User: How does a binder cover a greasy patch of helix while also suiting the charges around its rim? That is the problem posed by my target, ATP synthase subunit delta from Sphingomonadaceae.

Target sequence: MSESSGIRASLAGRYASALFGLAKDEKKVDTVAGDMESLGAAFVESADLRTLVDDPSIGRGDAARAVRAIADHSKFDRLTKNFLGVLAENGRLDQLEATLAAFAQLYADHKNVAHAKVTSARPLSDAQVATLKDKLSARAGRTVNLDTRVDPELLGGIKIQMGSELIDASVRTKLNSLAQAMKG

Starting minibinder, 67 residues: MKTLEELIKIIEILFKLAKNDADVIILSFFYGLAVALKDDGFDPKLFRKVRKFVKKIVKRFEKEMNN

Backbone model:
Amino acid sequence: MSESSGIRASLAGRYASALFGLAKDEKKVDTVAGDMESLGAAFVESADLRTLVDDPSIGRGDAARAVRAIADHSKFDRLTKNFLGVLAENGRLDQLEATLAAFAQLYADHKNVAHAKVTSARPLSDAQVATLKDKLSARAGRTVNLDTRVDPELLGGIKIQMGSELIDASVRTKLNSLAQAMKG
Amino acid sequence: MKTLEELIKIIEILFKLAKNDADVIILSFFYGLAVALKDDGFDPKLFRKVRKFVKKIVKRFEKEMNN
Repeated sequence: MSESSGIRASLAGRYASALFGLAKDEKKVDTVAGDMESLGAAFVESADLRTLVDDPSIGRGDAARAVRAIADHSKFDRLTKNFLGVLAENGRLDQLEATLAAFAQLYADHKNVAHAKVTSARPLSDAQVATLKDKLSARAGRTVNLDTRVDPELLGGIKIQMGSELIDASVRTKLNSLAQAMKG
Repeated sequence: MKTLEELIKIIEILFKLAKNDADVIILSFFYGLAVALKDDGFDPKLFRKVRKFVKKIVKRFEKEMNN
């Protein structure tokens, strides 16, 4: 089974997916990932921290104060700080280590996603976007997310920028290529 | 370190000696618990627990400084 699919089904995976989604919406994925990585490293280095973080004898308010202190001293992003505080206040710090692992997997998958800027003369239908996404993903060997825009000056066809690769199958480019060949 | 104020002061000194992000995170957790004991209600069991772990950190830092 896919690790990404299994991650999203678990409670820790749901917490990680929620944080990941919020980080994406605020364009802070790399920042929050760095915060989570730093926290995960501390769990590896300190068995005492791991033990105390989910110790049920520590009150939720005390635990919340403690994780917020981590965020303050380590200068974690506000989103990370708020997330940790909410976990502690809901008594879910027992899920923190699993949530860190799930977030790391989501971040790794995110970095493997290629991004393509697609420009077309007219708006693409949902079906056209889905087909293009599938074809570009097969070409790239990994998931491709599309950022579509409209430029009527293309006259027709599409232009795709993916990393350093440019595929320009617009009518404008075909006309320019013909004009150049006629000069030749 | 017999009082909560002494414990907090020791943690603040340990922050000055921390050399990596993991130590800052570990110290910050115990600092937050100590401040909670001060501001939100003293719990003798939690105080003794935090003191025990801070003592372990002091010993580790002293060992690292002697090497």

Model: The binder lays its second helix across target L49, L52, V53, A66 and I70, while its third helix runs beside target D48 and D55. Target E45, D62, R65 and H73 complete the polar rim. All structures and binding effects here are computed predictions, not laboratory measurements. Each variant is built on and compared with the baseline, the best design so far.

User: I'm deciding whether to order I25M+L33H. Does it bind better or worse than the starting design?

Model: Far worse, according to the prediction. Both positions lie on binder helix 2, where I25 rests against target S38, L39, A42 and I70, and L33 against target I58, D62 and A66. The variant has no reliable placement on the target. A longer methionine or a polar histidine could each disturb this packing, but their effects cannot be separated.

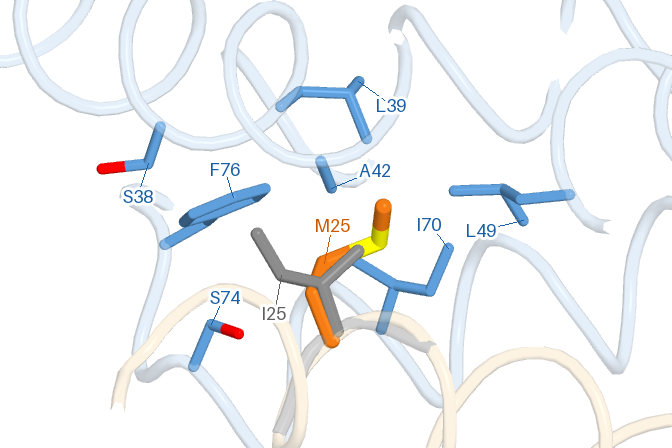
I25M overlaid on the baseline pose, with the old side chain gray, the new one orange, and target residues including S38, L39, A42 and I70 blue. Here and below, any dashes link polar atoms that lie close in one sampled model; a bond that most other predictions lack is treated as absent in the text.

User: What happens to binding when the binder carries F53W?

Model: Predicted binding deteriorates sharply. Binder F53, on helix 3, touches target D48 and L52. Tryptophan keeps only the leucine contact, and binder L46 loses target I58, suggesting that the larger ring pushes this helix out of position.

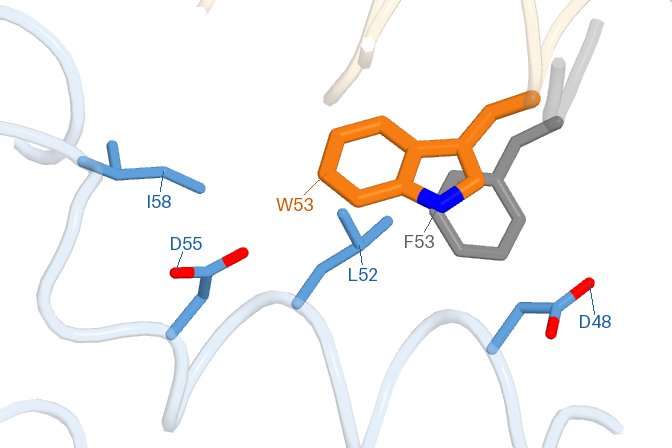
F53W beside target D48, L52, D55 and I58.

User: Following F15D+F29Y+K49Q, how does the binder compare with the baseline?

Model: It is predicted to bind far worse. In the baseline, binder F15 meets target H73, binder F29 sits in the hydrophobic center, and binder K49 forms a salt bridge with target D55 and a hydrogen bond with target S57. The edits add polarity to packing residues and remove a paired charge. With no dependable model of the complex, the blame stays unassigned.

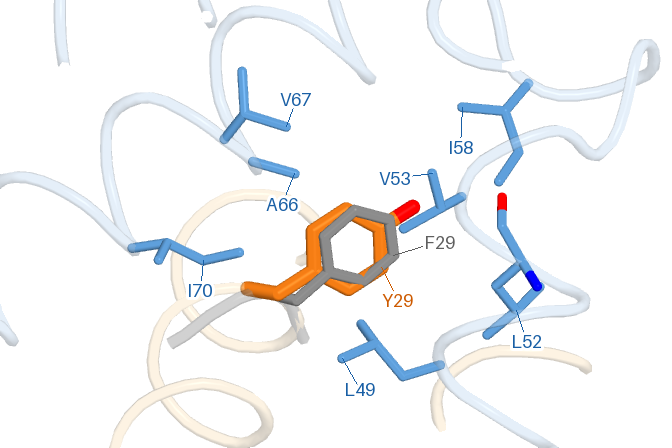
F29Y overlaid on the baseline pose among target L49, L52, V53, A66 and I70.

User: Is complex formation favored or disfavored by Y31F+L46F?

Model: Strongly disfavored, in the model. Binder Y31 on helix 2 lies against target H73, and binder L46 on helix 3 against target I58. The variant finds no convincing binding arrangement. The lost hydroxyl, the added bulk or both could be responsible.

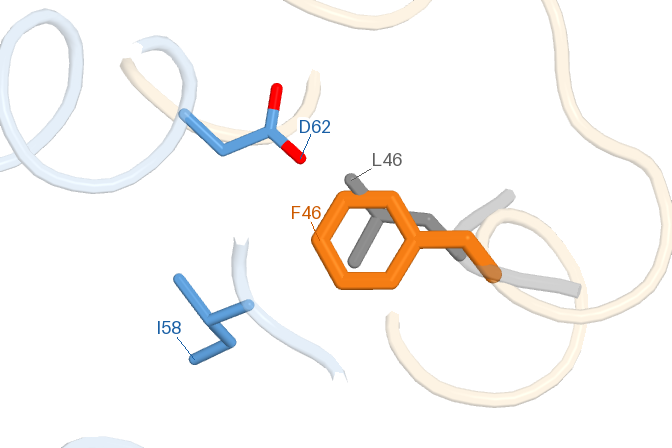
L46F near target I58 and D62.

User: Does the V35M variant bind more tightly than the baseline?

Model: Yes, it is predicted to bind more tightly, so V35M is carried forward. Binder V35, on helix 2, only grazes target R65, whereas M35 makes a backbone hydrogen bond to it. Since the bond involves backbone, methionine may help indirectly, by settling the arginine against the helix.

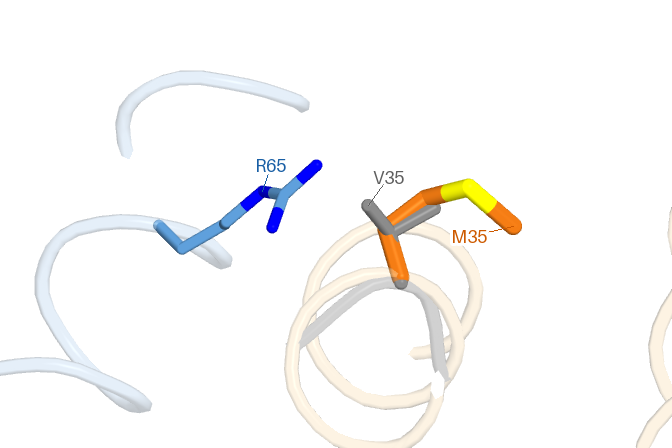
V35M beside target R65.

User: Might S28I be expected to bind more poorly?

Model: Yes, much poorer binding is expected. Binder S28, on helix 2, nestles against target I70 and H73 and hydrogen-bonds to the histidine. With isoleucine, the binder cannot be placed with confidence. The branched side chain has no hydroxyl and probably needs more room than this spot offers.

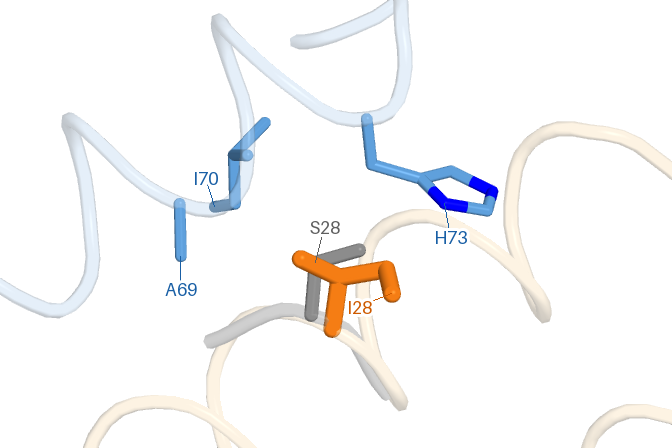
S28I beside target A69, I70 and H73.

User: Would L33V bind better or worse than the baseline?

Model: Worse; predicted binding drops steeply. Binder L33 reaches target I58, D62 and A66, while valine merely brushes target L52 and A66. Both side chains are hydrophobic, so the likely problem is reach: valine is a carbon shorter and branches close to the backbone.

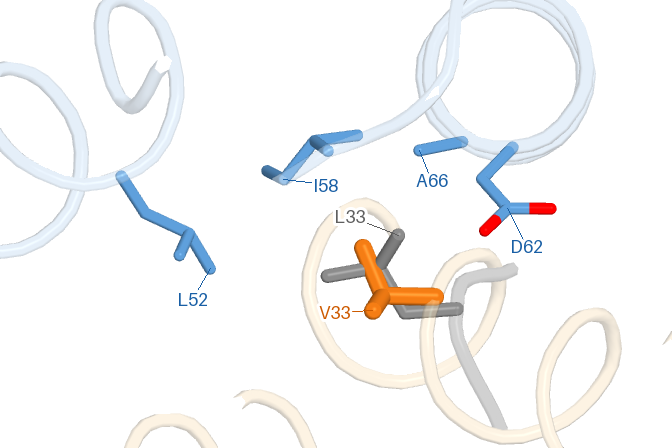
L33V with target L52, I58, D62 and A66.

User: What happens with F29Y alone?

Model: Computed binding deteriorates greatly. Either ring contacts target L49, L52, V53, A66, V67 and I70, so the contacts alone do not explain the loss. A plausible cause is that tyrosine's hydroxyl must shed water to enter a pocket whose side chains offer no hydrogen bond in return.

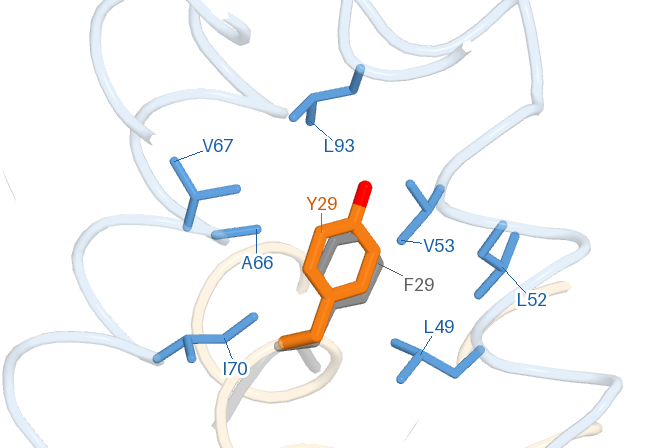
F29Y among target L49, L52, V53, A66, V67 and I70.

User: How does the binder compare with the baseline after F53A?

Model: It binds better in the prediction, and F53A joins V35M in the baseline. Alanine keeps target D48 and gives up target L52. Elsewhere, binder A22, I25 and I26 gain target A41, F76 and A42, respectively. Binder A22 loses target E45, binder L33 loses target I58, and binder S28 loses its hydrogen bond. Removing the ring may let the binder settle into a better overall fit.

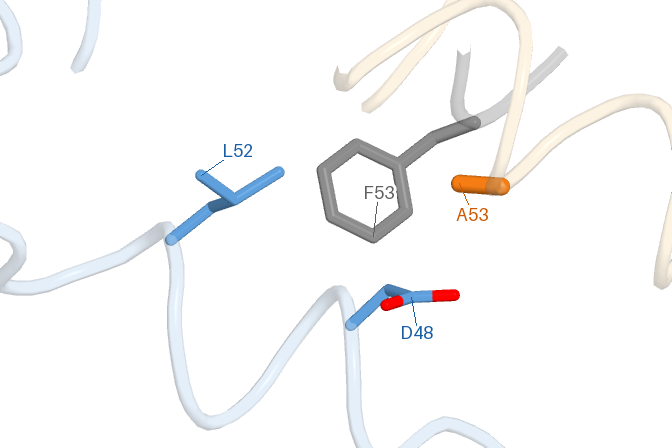
F53A beside target D48 and L52.

User: Does L33N+A36D favor or disfavor complex formation?

Model: It is predicted to disfavor it heavily. On helix 2, binder L33 contacts target D62 and A66, and binder A36 contacts target D62 and R65. No trustworthy complex emerges for the variant. Asparagine may sacrifice nonpolar packing, and aspartate may repel target D62, but neither edit is isolated.

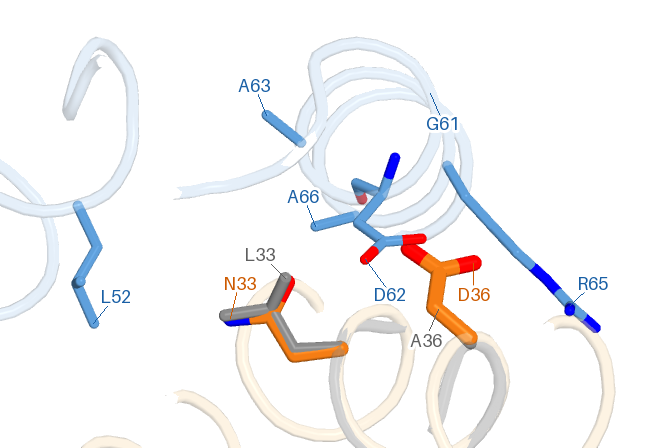
L33N+A36D overlaid on the baseline pose near target D62, R65 and A66.

User: Is binding tighter with F29L+D39Y+K49L?

Model: No; modelled binding is far weaker. Leucine at binder position 29 retains target L49 and A66 but loses target L52, V53 and I70. Binder Y39 and L49 still touch target R65 and L52, respectively, but the salt bridges from these positions to target R65 and D55 are gone. An underfilled pocket and lost charge pairs may both contribute.

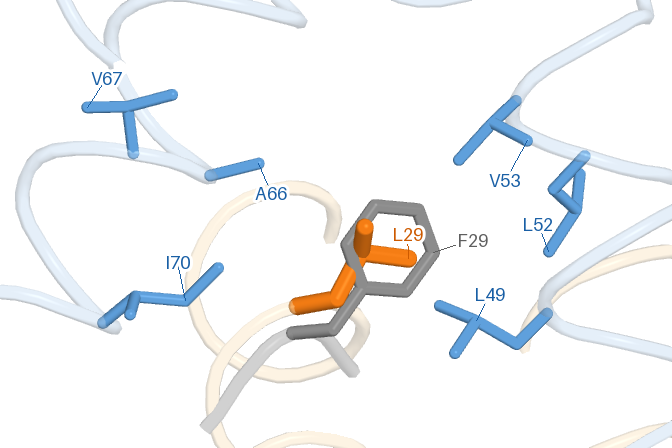
F29L among target L49, L52, V53, A66 and I70.

User: Should I expect poorer binding from D40E?

Model: No; predicted binding is similar, and the baseline keeps D40. Either acid on helix 2 forms a salt bridge with target R65 while sitting near the like charge of target D62. The extra methylene seems to leave that balance intact, although binder D39 loses its packing against the arginine.

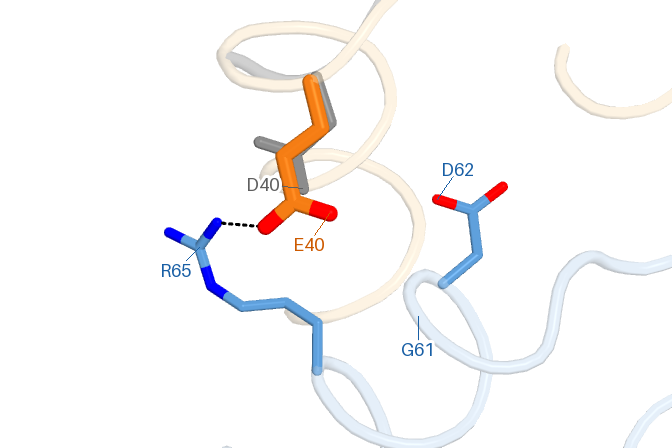
D40E near target G61, D62 and R65.

User: I'm considering G32Q. Is it better or worse?

Model: Much worse, by prediction. Binder G32, on helix 2, hardly meets target R65, A66 and A69. Glutamine packs against them, but binder Y31 loses target H73, and binder L33 trades target D62 and A66 for I58. Although binder S28 regains its hydrogen bond, the added side chain probably acts as a wedge between the helices.

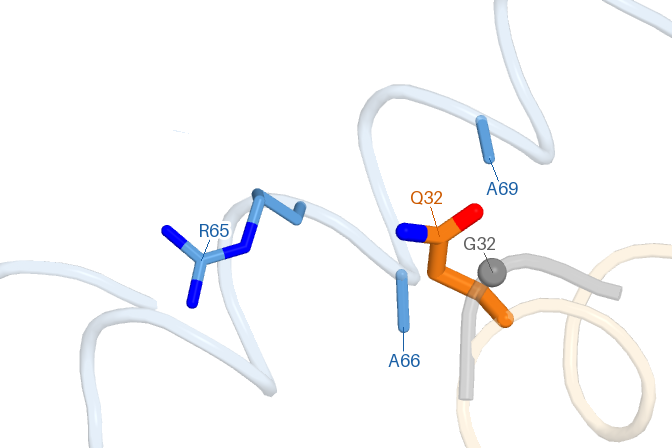
G32Q facing target R65, A66 and A69.

User: What does A53W do to binding?

Model: Binding is expected to fall a long way. Tryptophan keeps target D48 and adds target L52, while binder F29 and L33 gain target I58. However, binder A22, V24 and V24's neighbor I25 lose target A41, H73 and S38, respectively. As with F53W, bulk here appears to disturb the fit farther away.

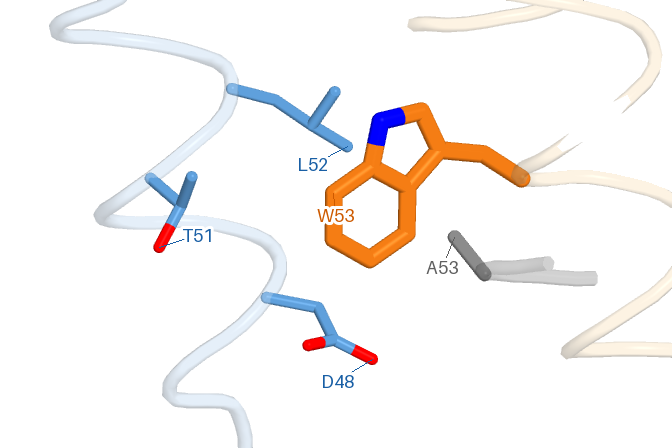
A53W beside target D48, T51 and L52.

User: Following F15L+I57V, how does the binder compare?

Model: It is predicted to bind better, and both edits enter the baseline. On binder helix 1, L15 only skims target H73, against which phenylalanine packs. Position 57, on helix 3, has no consistent target contact with either side chain. Binder S28 gains target A69 and its hydrogen bond to target H73, and binder F30 gains target L49. Smaller neighbors may help helix 2 seat, though neither edit can take the credit alone.

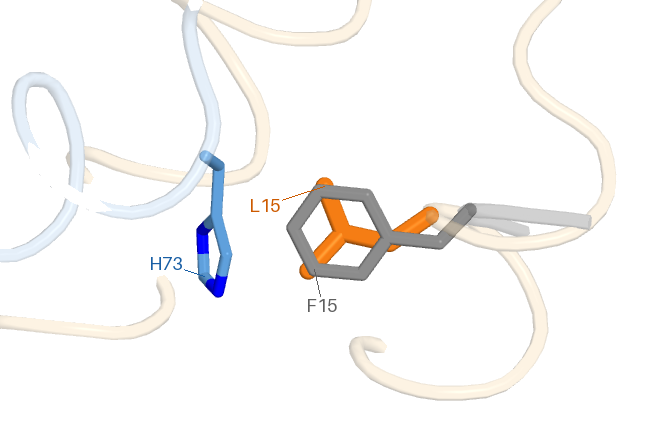
F15L beside target H73.

User: Is the complex favored or disfavored by F30Y?

Model: Disfavored, in the prediction. Binder F30, on helix 2, lies against target D48, L49 and L52, of which tyrosine keeps only L52. Binder K49 gains a hydrogen bond to target S57, but binder A22, L33 and R60 lose packing. The hydroxyl may be awkward to accommodate beside the target's leucines.

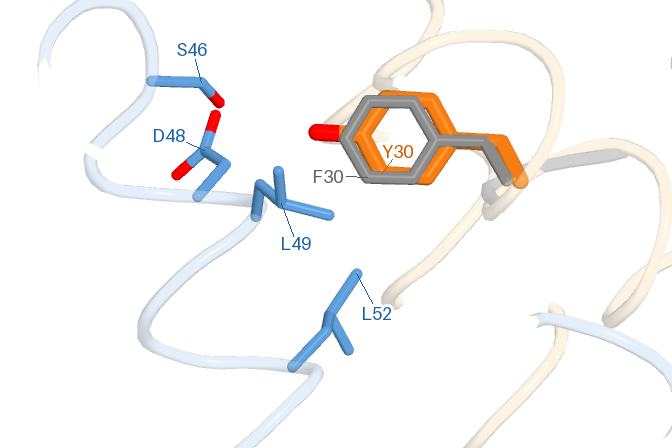
F30Y with target S46, D48, L49 and L52.

User: Does S28Y bind more tightly than the baseline?

Model: No; computed binding is weaker. Tyrosine still touches target I70 and H73 but loses target A69 and the hydrogen bond. Binder V24 and Y31 also part from target H73. Together with S28I, this suggests that the position suits a small side chain.

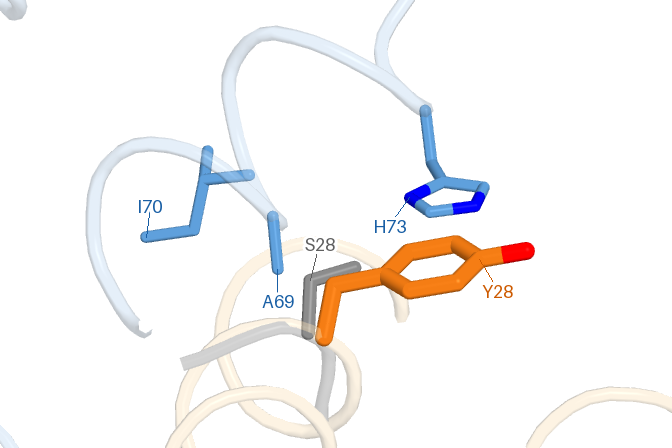
S28Y beside target A69, I70 and H73.

User: Might L4V+N20T+I25V be expected to bind more poorly?

Model: No; it is expected to bind better, and these edits are kept. Binder positions 4, on helix 1, and 20, in a loop, make no lasting target contact before or after. Binder V25 holds target S38, A42 and I70 but releases L39 and F76. Binder F29 gains target V67, and binder M35 recovers its backbone hydrogen bond to target R65, though binder D23 nears the like charge of target E45. The contacts do not reveal which edit helps.

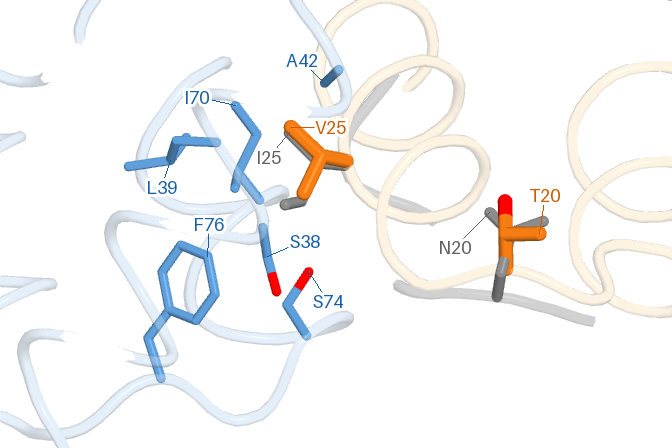
I25V+N20T with target S38, L39, A42, I70 and F76.

User: Which design is best overall, and what does this target want?

Model: The best carries L4V+F15L+N20T+I25V+V35M+F53A+I57V and is predicted to bind far better than the start, with a confidently modelled interface.

Final sequence: MKTVEELIKIIEILLKLAKTDADVVILSFFYGLAMALKDDGFDPKLFRKVRKAVKKVVKRFEKEMNN

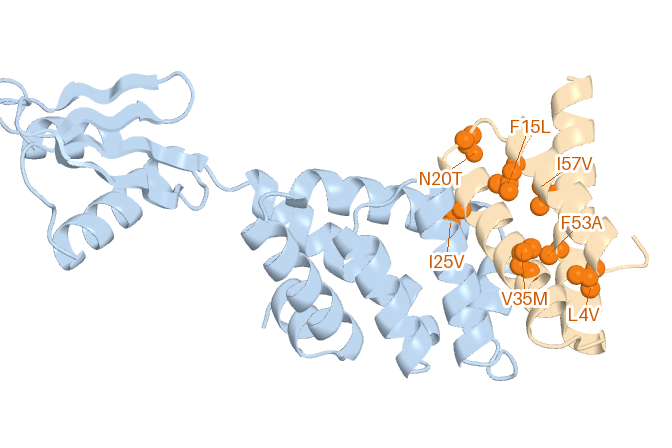
The final complex, with the target pale blue, the binder pale orange, and side chains that differ from the start as orange spheres.

The predictions favor an interface carried by binder helix 2, with phenylalanine at 29 in the hydrophobic pocket, phenylalanine at 30 against target L49 and L52, and leucine's reach at 33. They favor small residues at close approaches, namely binder S28, G32 and A53, and methionine at 35 beside target R65. Binder L15 and V25 are supported only as parts of combined edits.

At the rim, the best model pairs binder D39 and D40 with target R65, and binder K49, K56 and R60 with target D55, D48 and E45, respectively, though no variant isolates the value of these charges. The predictions argue against bulk at binder positions 28, 32 and 53, a ring hydroxyl at 29 or 30, and a shorter side chain at 33.